The target is 4'-phosphopantetheinyl transferase from Bacillota.

Target sequence: MKMQNRSVYIDALEAIRSEDIFKITLCCCFFSCKEDYEEIIQHLHPQERDYYDTLAFEKRIRSYLLGRLVAKQAIAALTGEKILTHINIQYGIFKQPIVVSDKQNIQVSITHCDDFGAAIAFPEAHPMGIDIEKINPRIADVLKRQITEAEEERIHSSVLSYELGLTLLWTAKEALSKVLKTGLMTPFEVFEISKIEPHDNYIMCYYKNFAQYRVISFTIANYMCSIAHPLKSELSFDIQCLKEKFGV

Starting binder sequence: SVERKFRDAVKILRELIDIFKEDNDEEFLRLGSELVKALQNKDEEKFEKTYEETRKVAEKSPDEQWKYFMIFLKPLAKPVREIFEEYRRERQ

Predicted structure:
Amino acid sequence: MKMQNRSVYIDALEAIRSEDIFKITLCCCFFSCKEDYEEIIQHLHPQERDYYDTLAFEKRIRSYLLGRLVAKQAIAALTGEKILTHINIQYGIFKQPIVVSDKQNIQVSITHCDDFGAAIAFPEAHPMGIDIEKINPRIADVLKRQITEAEEERIHSSVLSYELGLTLLWTAKEALSKVLKTGLMTPFEVFEISKIEPHDNYIMCYYKNFAQYRVISFTIANYMCSIAHPLKSELSFDIQCLKEKFGV
Amino acid sequence: SVERKFRDAVKILRELIDIFKEDNDEEFLRLGSELVKALQNKDEEKFEKTYEETRKVAEKSPDEQWKYFMIFLKPLAKPVREIFEEYRRERQ
């Protein structure tokens, strides 16, 4: 199911690698009010509810609920599970999300910024990572510190505005760090982008030190979204449809 | 559970080894295998000895594969030590 009601978007993707086809699901959601968050509580697995009950700060509660909604929707669509409370997402040894299941090798990558959440569900054999970030000139100095001189030159020699380029590199590095799990604790210079390849409605980037991966990036409203995936895979992704759902 | 945590650590370590391994570097393959076996056997002493040996080899190696492997292996050591501590408490 590709289009949702006005606040939730779910898209079934295929990743094609030689003779293998991997089914993947992307879920994106903008929440607009407190009631949107409160509705999610009833969909929590008992173990997720136990964790929810330990949270005290509203911002953390909202980010948890938004992340669980988009993750559960992506997993449900991928696996055919009809009951969201049956989906149990816990934290691994690096605090990464883990789908608890004895029968399925499905995992999930989760991201949010403000009230915009996204998750991608994928088979373990086809690892992926997703990140979103608001394009914001006021944090350019912070983002600049996370890129190399070579990367800064690549932005300047590209058609991208500086702020867009910085946000692109940041989200691309965050997306790969989620694929690698331990990467969240490594210097971001390790994730250096070696090539920025703009297209009509997305940007493809390649990594200097991790040639087995690449990242597809695109804007949704005033956010940059990056999805890291295996280099050899071609994604059947209707980016224009997703952009129209949220970008207008 | 402690068992699931060991399995998670083994899976992550194997992925790291696969990313950085080279078929003609027998020392890398040996140390990577010994790290995995230490986690599978829940052998804390073997893990620490093998980790320290790996760190020393990486310090002396001119090869970037060793440098990058250690950059990702080092953050794994802390959660692994916590798993071993939890394992000891459960067996007491």

All structures and binding effects here are model predictions, and experiments might show something different.

Round 1 tests P79K, and predicted affinity goes sharply up. In binder helix 4, Lys79 lies against target Ile93 and Phe94 just as proline did, and binder Ile83 now reaches Ile93 too. Removing a proline may steady the helix, while lysine's hydrocarbon stem still suits these nonpolar partners. This variant becomes the parent sequence, the best design so far and the basis for further mutations.

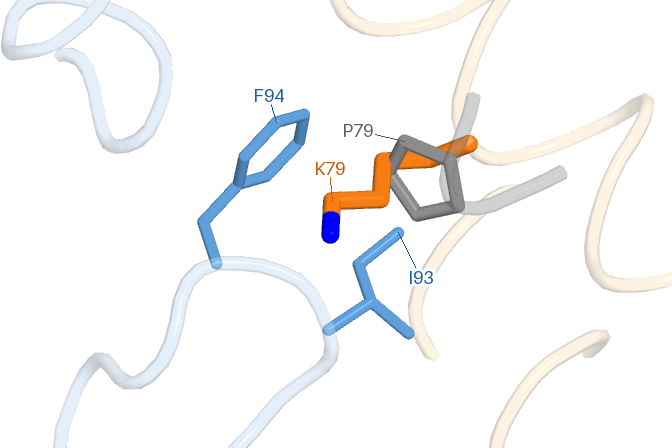
P79K beside target Ile93 and Phe94, with the old side chain in gray, the new one in orange and target residues in blue. Only one of the repeated predictions is pictured each time, with dashes for its possible hydrogen bonds; only those that persist from model to model count as bonds in the text.

In round 2, the binder bearing K37E+Y68L is predicted to form a tighter complex than the parent sequence. Position 37, in helix 2, has no stable target contact with either residue. In helix 4, Leu68 still touches target Asn209 but loses tyrosine's hydrogen bond to it and its contact with Val190. The contacts do not explain the gain, and both mutations carry forward.

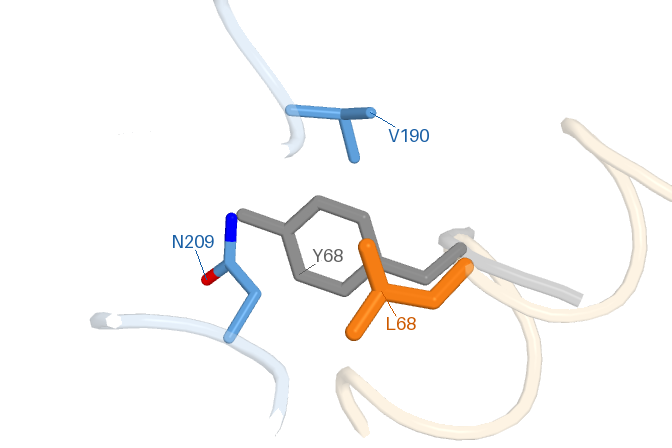
Y68L with target Val190 and Asn209.

Round 3 brings K11E+L76K, which on this prediction would make binding much weaker. In helix 1, binder Lys11's salt bridge to target Glu124 gives way to neighboring negative charges. In helix 4, Lys76 keeps leucine's contact with target Phe94 and adds hydrogen bonds to the backbone of Leu180 and Lys181. These may not repay the cost of placing a charge in a nonpolar spot, though this round cannot separate the mutations. Neither is kept.

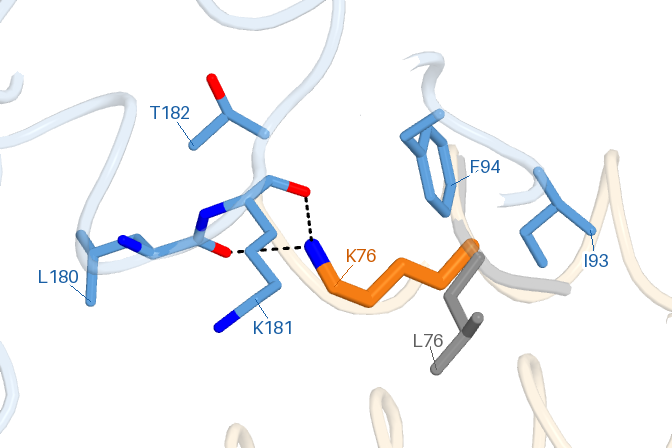
L76K among target Ile93, Phe94, Leu180, Lys181 and Thr182.

Round 4 tests F20Y, and predicted affinity goes down. Both rings rest against target Phe210 from helix 1, so the contacts show no clear cause. The added hydroxyl may be poorly accommodated in nonpolar surroundings. The binder keeps Phe20.

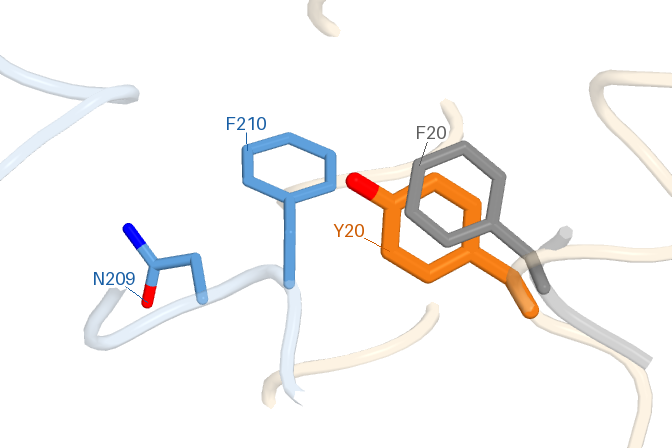
F20Y next to target Asn209 and Phe210.

With A9Y+F20V in round 5, the modelled complex is likely far looser than with the parent sequence. No reliable binding arrangement emerges, so the new contacts are unknown. In helix 1, Ala9 only grazed target Ile93, and Phe20 lay against target Phe210. Tyrosine could crowd the first site, or valine could underfill the second. Both are dropped.

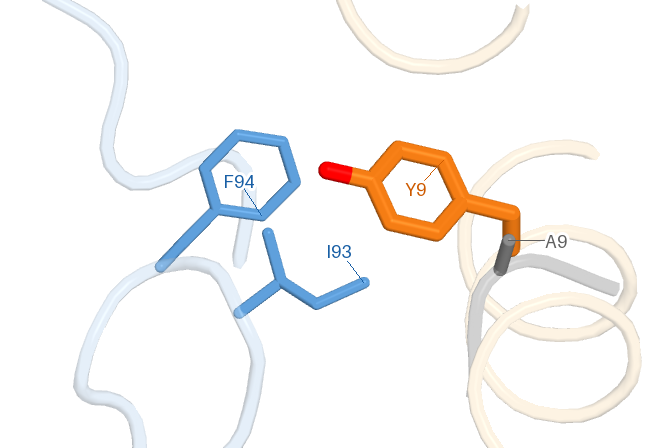
A9Y with target Ile93 and Phe94.

On the prediction for round 6, I12F+L16I would weaken binding greatly. In helix 1, Phe12 retains isoleucine's contacts with target Phe94 and Lys181 but trades Ile93 for Thr182. Ile16 loses leucine's faint contact with target Leu180 and Thr182. Binder Ile19 and Ile83 also lose contacts, suggesting that the altered shapes disturb nearby packing. The parent sequence stands.

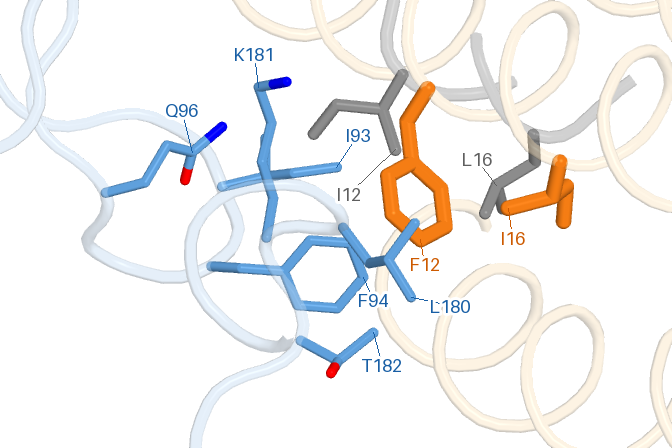
I12F+L16I among target Ile93, Phe94, Gln96, Leu180, Lys181 and Thr182.

Round 7 tests L16W+P75V, and predicted affinity rises. Where Leu16 hardly reached the target, Trp16 packs against Phe94 and Thr182 and hydrogen bonds to the Leu180 backbone. Val75 keeps proline's contact with target Met185, adds Phe94 and removes another proline from helix 4. Fuller packing around Phe94 plausibly outweighs the contacts lost by binder Ile19, Lys79 and Ile83, although neither mutation can be credited alone. Both enter the parent sequence.

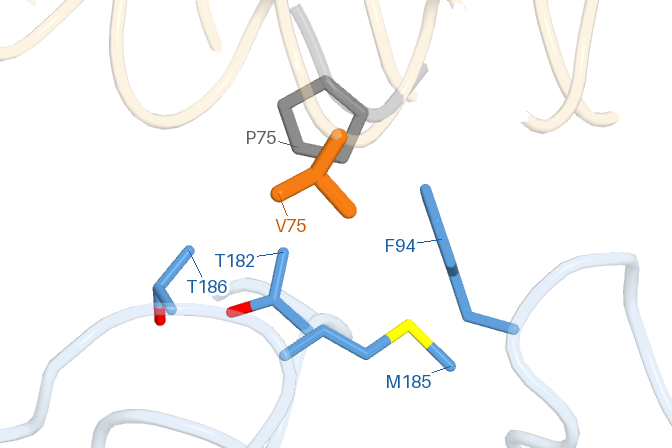
P75V beside target Phe94, Thr182, Met185 and Thr186.

In round 8, the complex with I19V+V80A is predicted to be about as tight as with the parent sequence. Like isoleucine, Val19 touches target Phe210 and hydrogen bonds through its backbone to Gln212, so the missing carbon seems dispensable. Position 80, in helix 4, makes no lasting target contact before or after. Neither mutation is adopted.

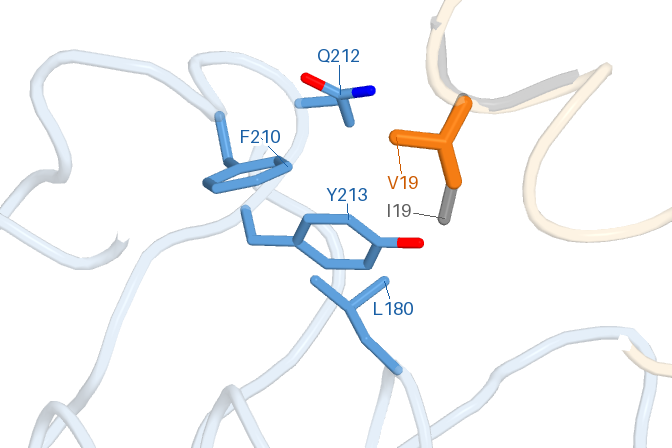
I19V with target Leu180, Phe210, Gln212 and Tyr213.

Round 9 brings K11E+V75L, which on this prediction would leave binding much the same. Glu11 gives up the salt bridge to target Glu124, while Leu75 adds target Thr182 to valine's contacts with Phe94 and Met185. The effects could be small or could cancel. Either way, tolerance of K11E here points toward L76K as the main problem in round 3. The parent sequence is unchanged.

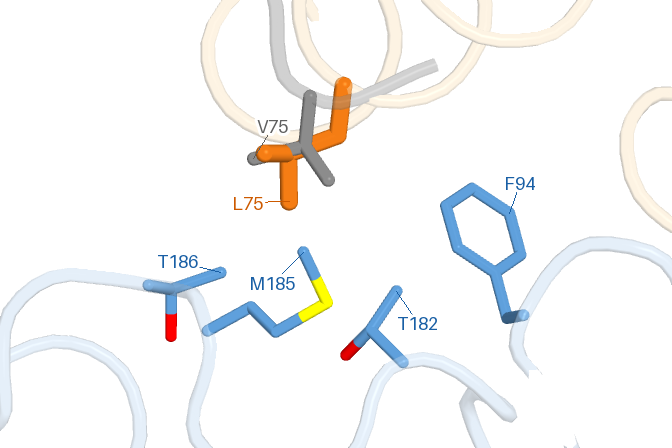
V75L beside target Phe94, Thr182, Met185 and Thr186.

Round 10 tests K11N, and predicted affinity stays level. Asn11 loses the salt bridge to target Glu124 and makes no stable contact in its place. With this mutation isolated, the bridge appears to contribute little, as is common for charge pairs exposed to water. Lys11 stays.

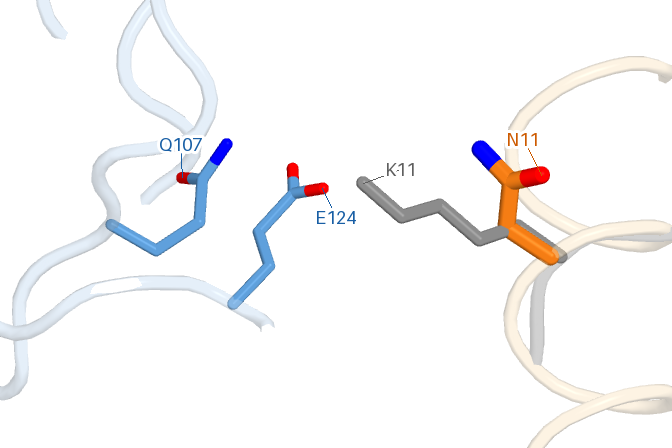
K11N near target Gln107 and Glu124.

With I12L+L68G in round 11, the modelled complex is likely much looser than with the parent sequence. Leu12 keeps isoleucine's partners, target Ile93, Phe94 and Lys181. Gly68 loses the packing against target Val190 and Asn209, making just a hydrogen bond between its backbone and that of Asn209. The binder shifts, Asp8 loses its hydrogen bonds to the target, and Trp16 leaves target Phe94. Glycine, which lacks a side chain and destabilizes helices, is the likelier cause, but it is not tested alone. Both are discarded.

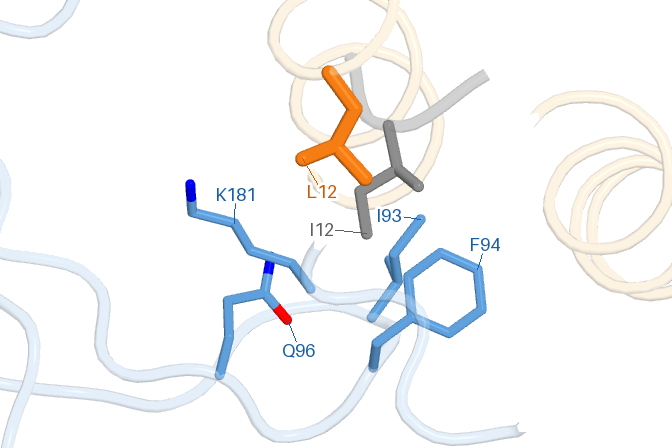
I12L among target Ile93, Phe94, Gln96 and Lys181.

On the prediction for round 12, K11L would make no real difference to binding. Leu11 forfeits the salt bridge to target Glu124 and finds no nonpolar partner, again suggesting that this position matters little. The parent sequence keeps its lysine.

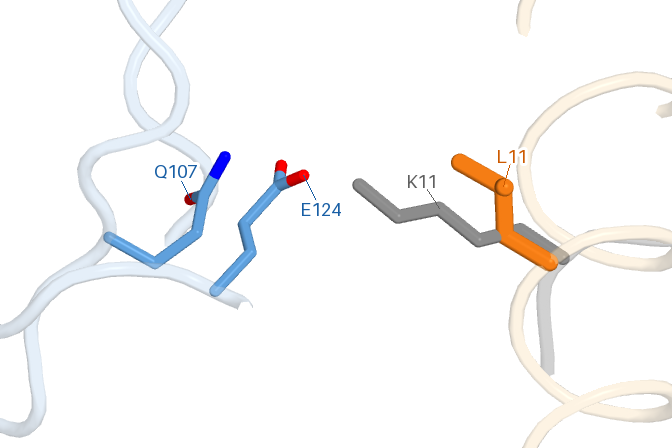
K11L near target Gln107 and Glu124.

Round 13 tests I71L+L76E, and predicted affinity falls steeply. In the parent sequence's helix 4, Ile71 contacts target Thr186 and Val190, and Leu76 contacts target Phe94. The variant has no trustworthy docked structure to compare. I71L is conservative, whereas L76E again puts a charge beside Phe94, making it the stronger suspect. Neither carries forward.

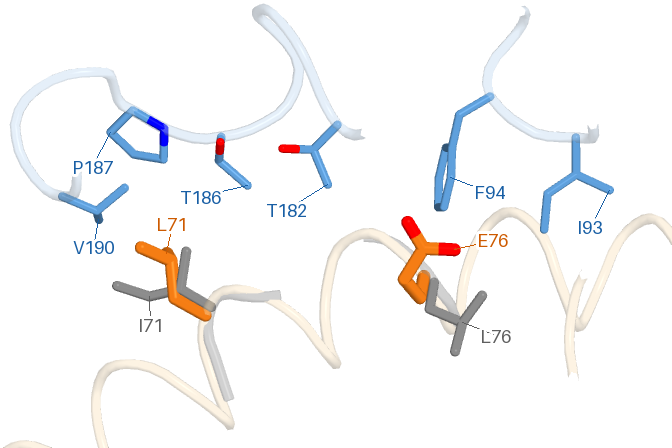
I71L+L76E laid onto the parent sequence's pose, with target Ile93, Phe94, Thr182, Thr186, Pro187 and Val190.

In round 14, the binder bearing E15D+I83M is expected to form a complex about as tight as the parent sequence does. In helix 1, the shorter Asp15 preserves glutamate's salt bridge to target Lys181. Met83, like isoleucine, only brushes target Ile93. The interactions are largely conserved, and the mutations are set aside.

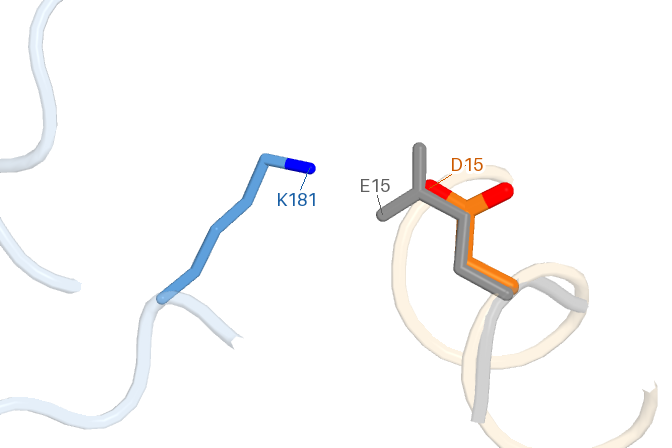
E15D with target Lys181.

Round 15 brings L68M, which on this prediction would leave binding essentially unchanged. Met68 lies against target Val190 and Asn209 as leucine does, suggesting that either medium-sized nonpolar side chain fits. Leu68 is retained.

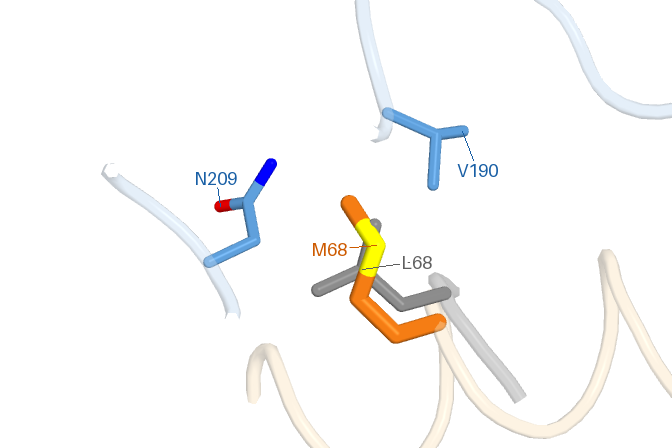
L68M with target Val190 and Asn209.

The best design is the round 7 variant, carrying L16W+K37E+Y68L+P75V+P79K. Its interface is modelled with confidence, and it is predicted to bind far better than the starting binder.

Final binder sequence: SVERKFRDAVKILREWIDIFKEDNDEEFLRLGSELVEALQNKDEEKFEKTYEETRKVAEKSPDEQWKLFMIFLKVLAKKVREIFEEYRRERQ

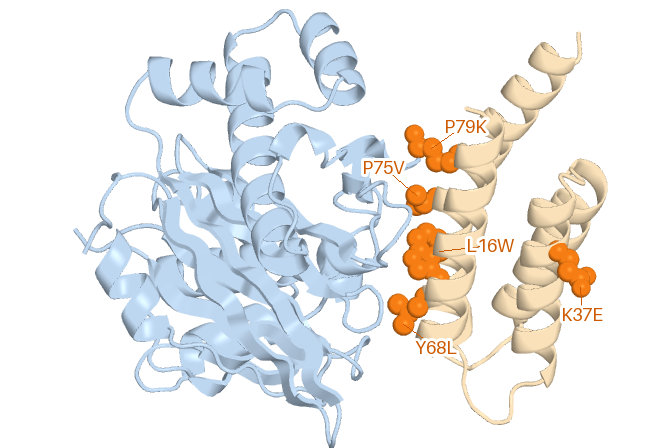
The whole final complex, with the target in pale blue, the binder in pale orange and side chains that differ from the start as orange spheres.

The predictions favor a largely nonpolar face on binder helices 1 and 4. Around target Phe94, they favor Ile12, a large aromatic Trp16, valine or leucine at 75, Leu76, and lysine over proline at 79. Toward target Val190, Asn209 and Phe210, they favor Phe20, isoleucine or valine at 19, and leucine or methionine at 68, alongside Ile71 and the broadly packed but never mutated Phe72. Among polar contacts, binder Asp8 hydrogen bonds to target Gln96 and the Ile93 backbone, and either acidic residue at 15 pairs with target Lys181. Position 11 is permissive.

The predictions argue against tyrosine at 20 and, less directly, against a charge at 76 or glycine at 68. A9Y+F20V and I12F+L16I are also disfavored, though only as pairs. Overall, they favor well-fitted nonpolar packing on intact helices over simply adding hydrogen bonds.